Interviewer: What is the target, and where does the binder sit?

Designer: It is a cupin domain-containing protein from Spirosomataceae, possibly just one domain of it. The binder, a nanobody, lies across several strands and their neighbouring loops. All structures and outcomes here are computed predictions, with no experiment to confirm them.

Interviewer: The target sequence is: MFLKTAPLKTLPASFLFFLSLTTGFAQHQHDAKAEQKSNPLSFAPVFATMLTDPELKDYKMDSSLMTVAPGGQDTVAHRHDAELFGYIVEGKVEIGLDKGAPKTYSAGQMFYEKRKIMHSLTRNPDPSTPAKVLIIFIIKNGRPGYTKEYK

The starting nanobody is: QVQLQESGGGLVQAGGSLRLSCAASGSISGFNDMGWYRQAPGKEREFVATITYLRVAGYADSVKGRFTISRDNAKNTVYLQMNSLKPEDTAVYYCAVIPSPFYYGGDDDIYWGQGTQVTVSS

Modelled complex:
Amino acid sequence: MFLKTAPLKTLPASFLFFLSLTTGFAQHQHDAKAEQKSNPLSFAPVFATMLTDPELKDYKMDSSLMTVAPGGQDTVAHRHDAELFGYIVEGKVEIGLDKGAPKTYSAGQMFYEKRKIMHSLTRNPDPSTPAKVLIIFIIKNGRPGYTKEYK
Amino acid sequence: QVQLQESGGGLVQAGGSLRLSCAASGSISGFNDMGWYRQAPGKEREFVATITYLRVAGYADSVKGRFTISRDNAKNTVYLQMNSLKPEDTAVYYCAVIPSPFYYGGDDDIYWGQGTQVTVSS
């Protein structure tokens, strides 16, 4: 009766190292694709009007309901040539303005963005529930509402 | 990328009317403002009219009561009805898509058309 050694050939340990390289590439491409493809913010228009006070001549108010997807994050730095207010209707959002530490706001709370302050972070820290924010801005006719801050 | 195509400019006598239109195409947020600006030779570009997605219109003082802005949201098209034209309305008129704070993904402050000439003779 002769001995056979064939059954003990398992190939496996070395192949697992290539998996981490593939995971790295997939993660990098996934992150780039997610930034390009998925938008964690969505908006639904609510109300707008021209302001009639003579001291607010040529100003309008506009508003939308912003939804921030669960765990959603937007880090595109930008400015608004407007006075902007956010009231948290539902959930929580983390807001980063200028160089200050980000602040978290919960339902019933409000934040303010003075004209042309840099907004660098909008984040929903809850991975399972959307956040909803009523965004209101007051802007002079013809001013841009959004300007990306190029690095 | 957003592309804007103006039409409807031309030569008209004082007191006459023209209607401008501008169709926007490409990667446009559906919640932007649209508007019209103008530039006369040797002058800076100036605001004429703007209209929100909810069709709230604002006007420069020099055109109030004479010009009417409107939009068709399904076609991403903005219009400017210009009545009672004066020689001082002579300019190149530019269509604009004006990013709102509710817009996500824009690259610039304002997207501009190539312009259409309006000439008002006395």

Numbering is sequential along each chain, with no antibody scheme. How does the interface begin?

Designer: CDR1 and CDR2 cover the target strand around P45, and binder D33 forms a salt bridge with target K60. CDR3 reaches target F137 and the loop around G145. Each step edits the template, the best design so far.

Interviewer: What does S100V+P101F do in CDR3?

Designer: Predicted affinity increases, and both edits enter the template. Valine rests against target F137, which serine only grazed. Phenylalanine leaves proline's spot near target H80 and L84 for F43, D62, S63, S64 and I135, keeping F137. Fuller hydrophobic packing probably helps, though neither edit is isolated.

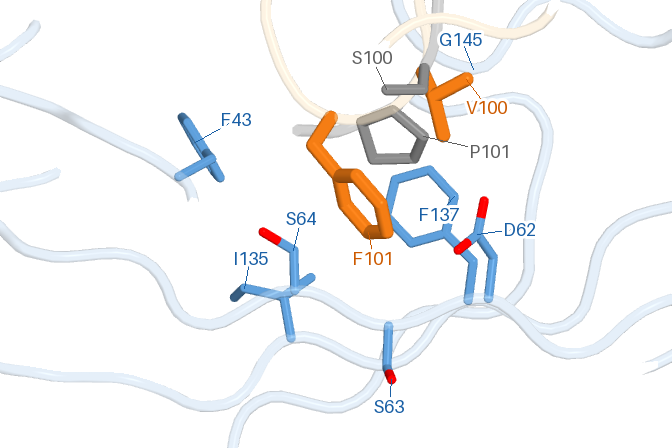
S100V+P101F near target F43, I135 and F137, with old side chains gray, new ones orange and target residues blue. Here and below, any dashes link polar atoms that lie close in one sampled model; a bond that most other predictions lack is treated as absent in the text.

Interviewer: And G58S in CDR2?

Designer: Predicted binding is reduced, so glycine stays. Serine makes closer contact with target M50 and N141, hydrogen bonding to the latter, but the binder shifts. There may be too little room for a side chain.

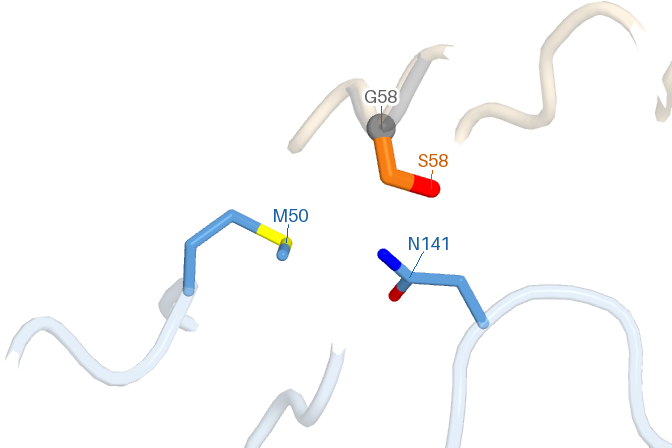
G58S beside target M50 and N141, with the old binder laid onto the new pose.

Interviewer: How about L54M+D109N?

Designer: Predicted binding is essentially unchanged, and the template stands. In CDR2, methionine adds target V46 to leucine's contacts with P45 and F47. In CDR3, asparagine loses aspartate's hold on target P144 and T147. Gain and loss may cancel.

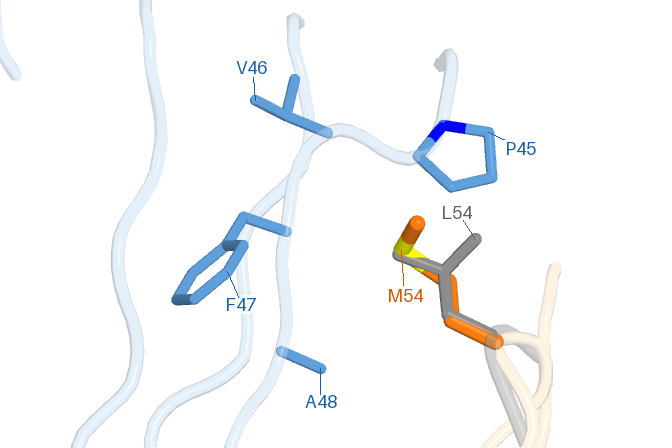
L54M beside target P45, V46 and F47.

Interviewer: What comes of F31L+I98Y?

Designer: The modelled interaction stays about level, so neither is kept. Leucine covers target F43 and P45 from CDR1, as phenylalanine did. Tyrosine, like isoleucine, only skims target R143, and binder P99 loses its backbone hydrogen bond to target G145.

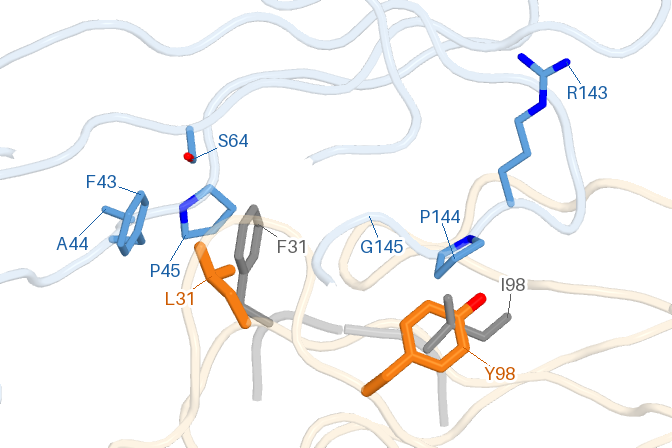
F31L+I98Y with target F43, P45 and R143.

Interviewer: The next step is F31I+P99L.

Designer: Predicted binding is improved, making this the template. Isoleucine adds target A44 to F43 and P45, while leucine preserves the backbone bond to target G145. Binder F102 and Y103 gain contact with target D74 and V76, respectively. Isoleucine may fit the strand better, or removing proline may let CDR3 settle.

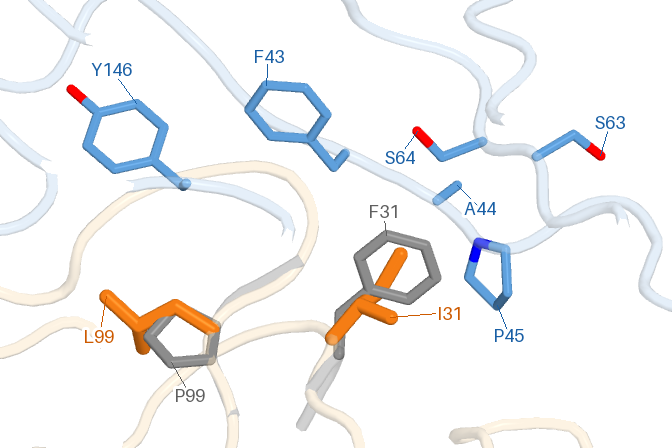
F31I+P99L with target F43, A44, P45 and Y146.

Interviewer: What about I31V+Y59W?

Designer: Predicted affinity decreases, and both are dropped. The shorter valine keeps target P45 but loses F43 and A44, a plausible cost. In CDR2, tryptophan remains as peripheral to target D58 and N141 as tyrosine was.

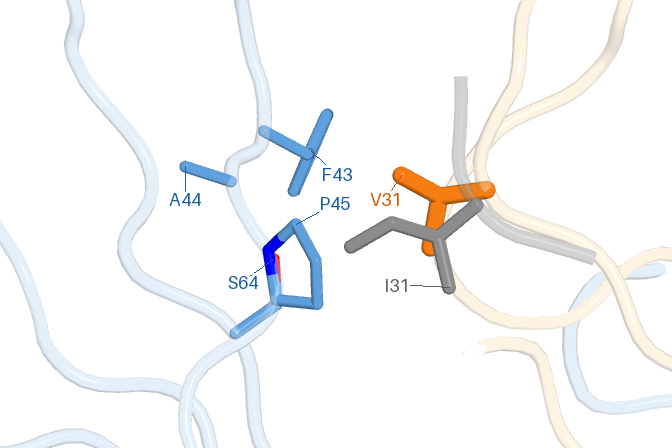
I31V beside target F43, A44 and P45.

Interviewer: And V100D+F101P?

Designer: The modelled interaction gets much weaker, so the template holds. Aspartate still touches target F137 but brings negative charge near target D62. Proline returns toward target H80 and L84, and binder F102 only partly covers the vacated surface. Repulsion and lost aromatic packing may both contribute.

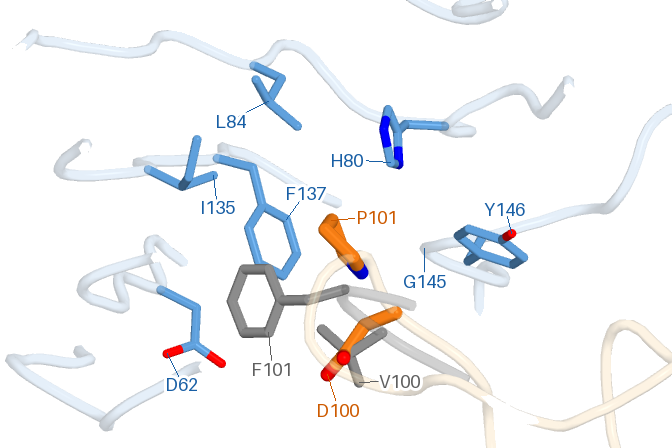
V100D+F101P among target D62, H80, L84 and F137.

Interviewer: How does D33E+D109L fare?

Designer: Predicted affinity decreases sharply, and neither is kept. Glutamate retains CDR1's salt bridge to target K60. Leucine cannot reproduce aspartate's hydrogen bond to target T147 and meets Y146 instead. The binder moves and loses its backbone bond to target G145, suggesting that CDR3 is less well anchored.

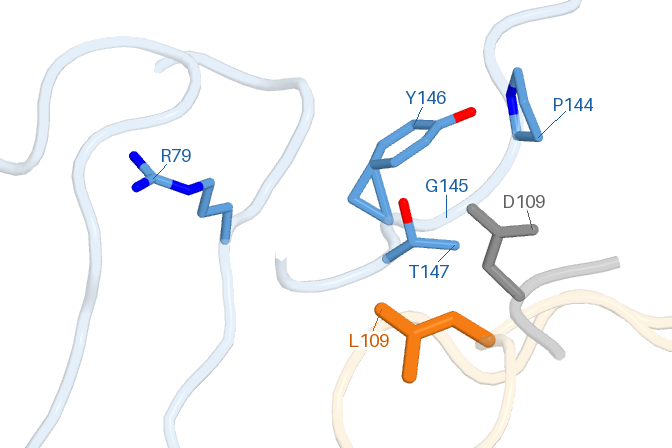
D109L near target P144, Y146 and T147.

Interviewer: What does G105W do?

Designer: Predicted binding is about the same, so glycine remains. This CDR3 position only brushed target K148, and tryptophan finds no lasting partner, so its bulk apparently adds little.

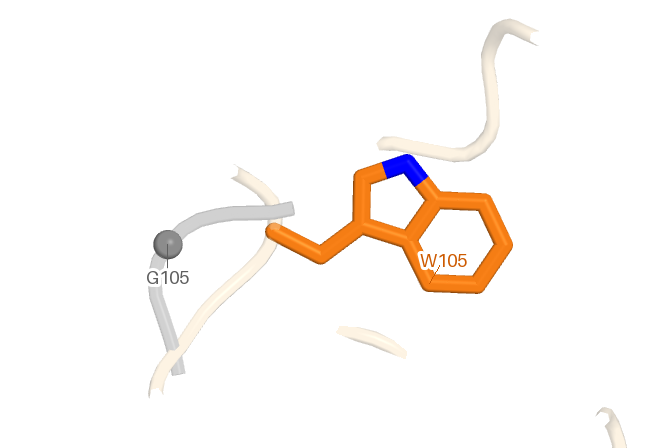
G105W, with no target residue close enough to draw.

Interviewer: The next step is Y103F+D109I.

Designer: Predicted binding is greatly reduced, and the pair is discarded. Without its hydroxyl, binder residue 103 keeps target Y146 but loses V76 and K148. Isoleucine touches target T147 without aspartate's hydrogen bond, and the pose changes. Either polar group may help position CDR3.

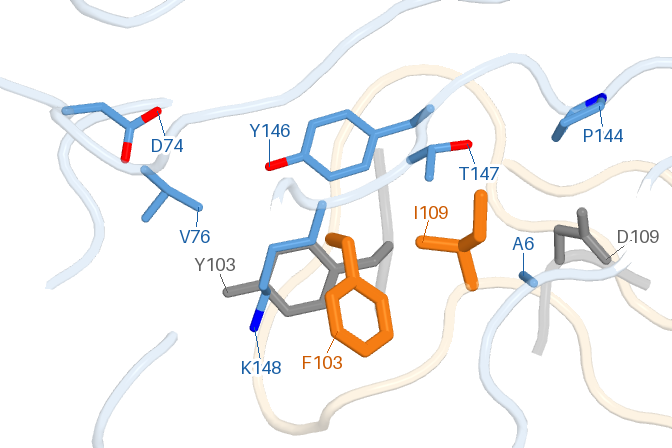
Y103F+D109I with target V76, Y146, T147 and K148.

Interviewer: And T50D+A57V in CDR2?

Designer: The modelled interaction gets far weaker, so both are dropped. Where threonine made only glancing contact, aspartate bonds to the backbone of target G142 and pairs with K60. But the binder shifts, and its D33 loses that lysine, so the new bridge seems to displace the old. Valine, like alanine, hardly reaches target M50.

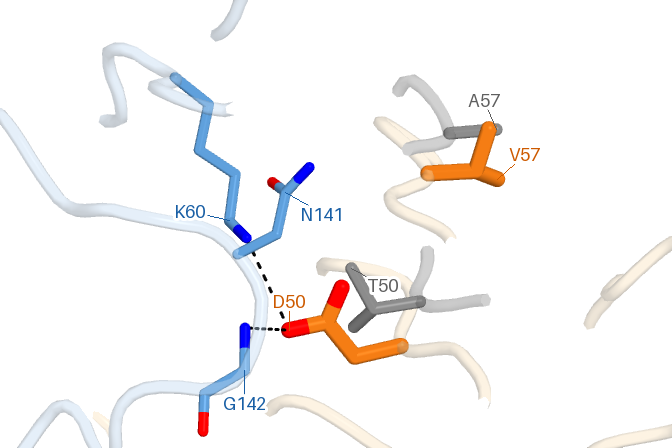
T50D+A57V with target K60, N141 and G142.

Interviewer: What about D107E+D109N?

Designer: Predicted affinity decreases steeply, and both aspartates stay. Glutamate loses contact with target K151, while asparagine loses P144 and the hydrogen bond to T147. Binder G106 also gives up its backbone bond to target K148. D109N was tolerated alongside L54M on an earlier template, so it cannot simply take the blame.

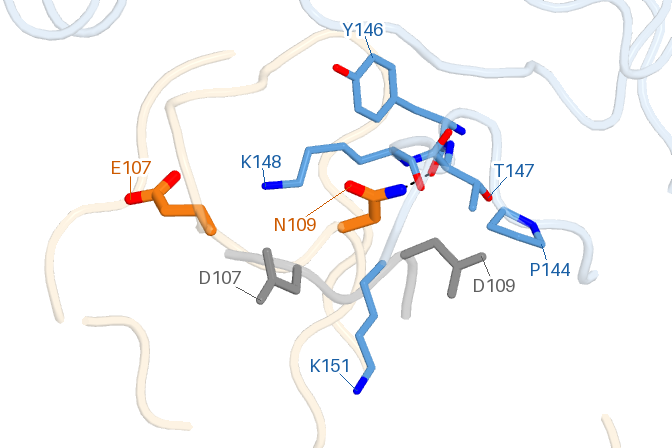
D107E+D109N near target T147, K148 and K151.

Interviewer: What happens with I98L?

Designer: The modelled interaction gets stronger, and leucine joins the template. It keeps isoleucine's contact with target P144 and adds G142. The side chains are equal in size, so leucine's branching probably suits this loop better.

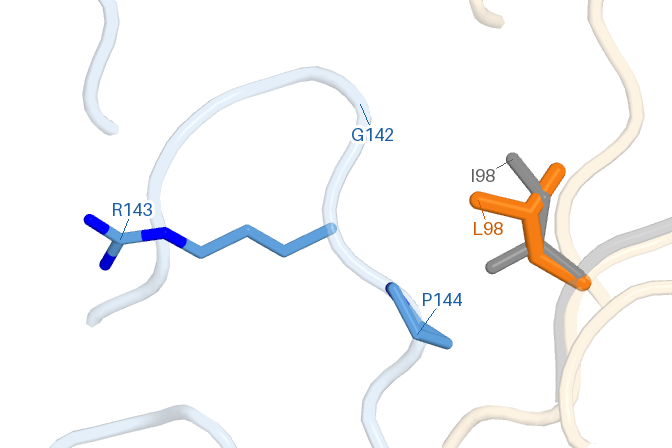
I98L beside target G142, R143 and P144.

Interviewer: And L54E+I110F?

Designer: Predicted binding is severely reduced, leaving the template as it is. Leucine lay against target P45 and F47, and isoleucine, in CDR3, against P144. The variant cannot be placed reliably, so its contacts offer no explanation. Charge on a hydrophobic patch and crowding by the ring are both possible.

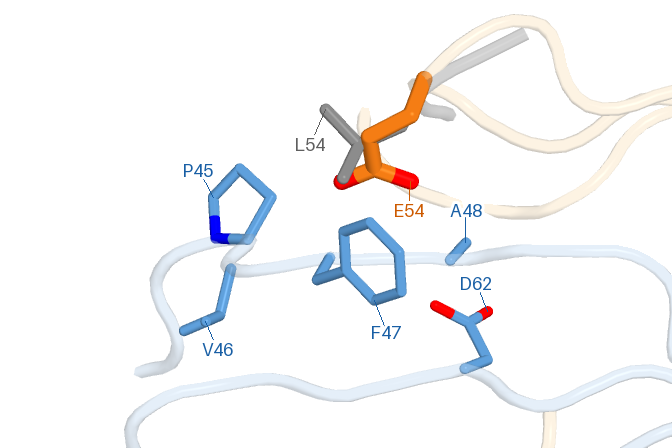
L54E near target P45 and F47, with the variant laid onto the earlier design's pose.

Interviewer: How does I31V+Y53D turn out?

Designer: Predicted affinity decreases, so neither carries forward. This time valine keeps isoleucine's contacts, and aspartate touches target P45 as tyrosine did. Binder L98 loses target P144, but the local contacts explain little. Aspartate may be a poorer partner for proline's nonpolar ring.

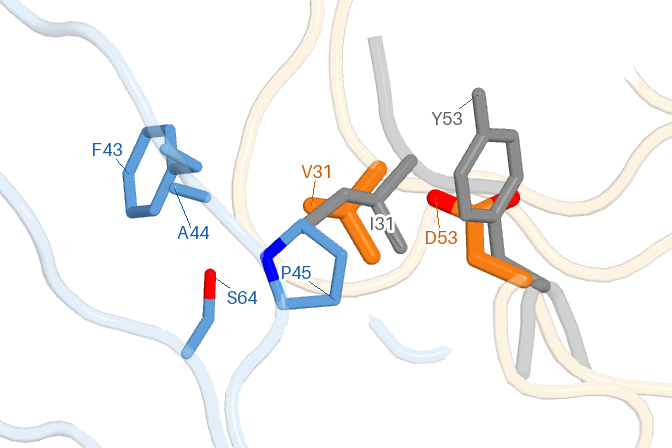
I31V+Y53D with target F43, A44 and P45.

Interviewer: The next step is V100E+D108Y.

Designer: Predicted binding is much reduced, and the template stays. Glutamate trades valine's packing against target F137 for a salt bridge with K60, but sits near the acidic D62. Binder position 108 has no stable contact before or after. As with V100D, an acid seems ill suited here.

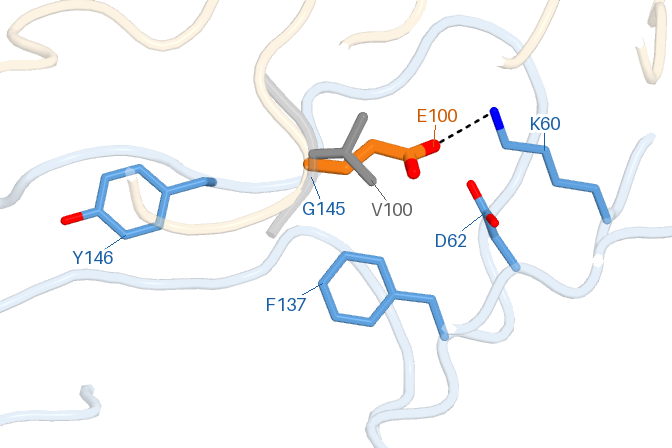
V100E among target K60, D62 and F137.

Interviewer: What about L54V+F102Y?

Designer: The modelled interaction gets weaker, and both are set aside. Valine keeps target P45 but no longer reaches F47. Tyrosine leaves phenylalanine's place against target L41, F43 and D74 for Y146, and the binder repositions. Either loss of packing could matter.

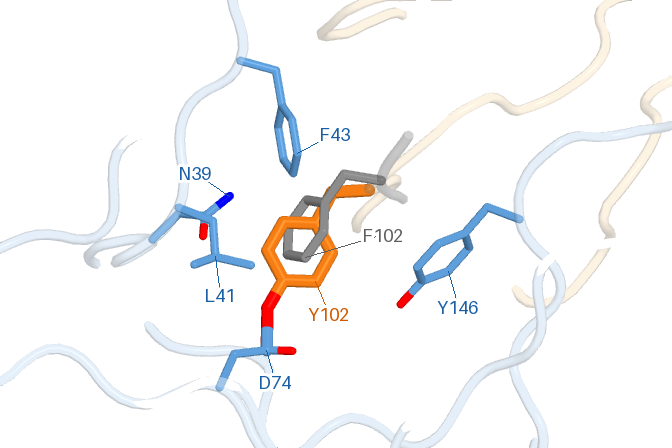
F102Y with target L41, F43, D74 and Y146.

Interviewer: And F101Y?

Designer: Predicted binding is effectively unchanged, so phenylalanine stays. Tyrosine fills much the same space and adds hydrogen bonds to target D62 and the S63 backbone. These may only repay the cost of stripping water from its hydroxyl.

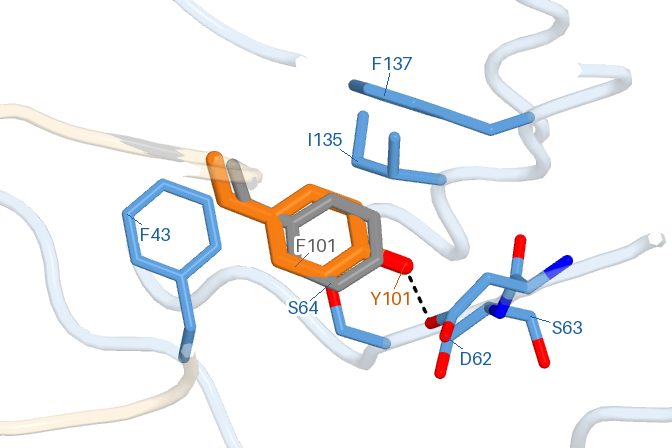
F101Y among target F43, D62, S63 and F137.

Interviewer: Which design is best overall?

Designer: The template carrying F31I+I98L+P99L+S100V+P101F, whose predicted binding is greatly improved over the start. Its sequence is: QVQLQESGGGLVQAGGSLRLSCAASGSISGINDMGWYRQAPGKEREFVATITYLRVAGYADSVKGRFTISRDNAKNTVYLQMNSLKPEDTAVYYCAVLLVFFYYGGDDDIYWGQGTQVTVSS

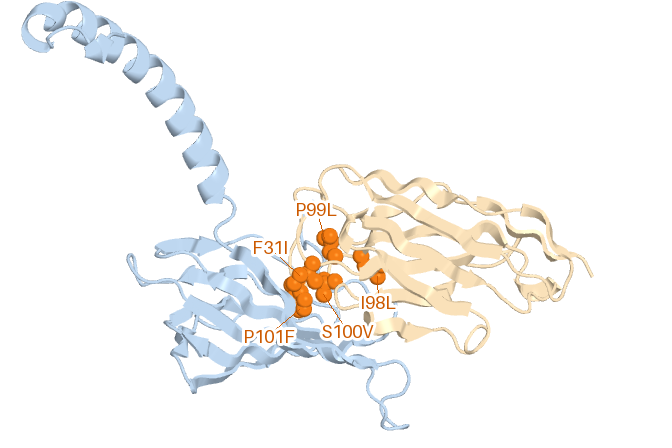
The whole final complex, with the target pale blue, the binder pale orange and side chains that differ from the start as orange spheres.

Interviewer: So what does this target want from a binder?

Designer: The predictions favor closely fitted hydrophobic side chains. Single edits support leucine at binder position 98, against target G142 and P144, and either phenylalanine or tyrosine at 101, against target F43, I135 and F137. Paired edits suggest isoleucine at binder position 31, leucine or methionine at 54, valine at 100 and phenylalanine at 102.

Around that core, they favor keeping binder D33 paired with target K60, the binder L99 backbone bonded to target G145, binder Y103 against target V76 and K148, and probably binder D109 bonded to target T147. They disfavor serine at binder position 58 and, judging from paired edits, acids at 50, 53, 54 and 100. A new hydrogen bond or salt bridge brings no predicted gain here when it disturbs the existing fit.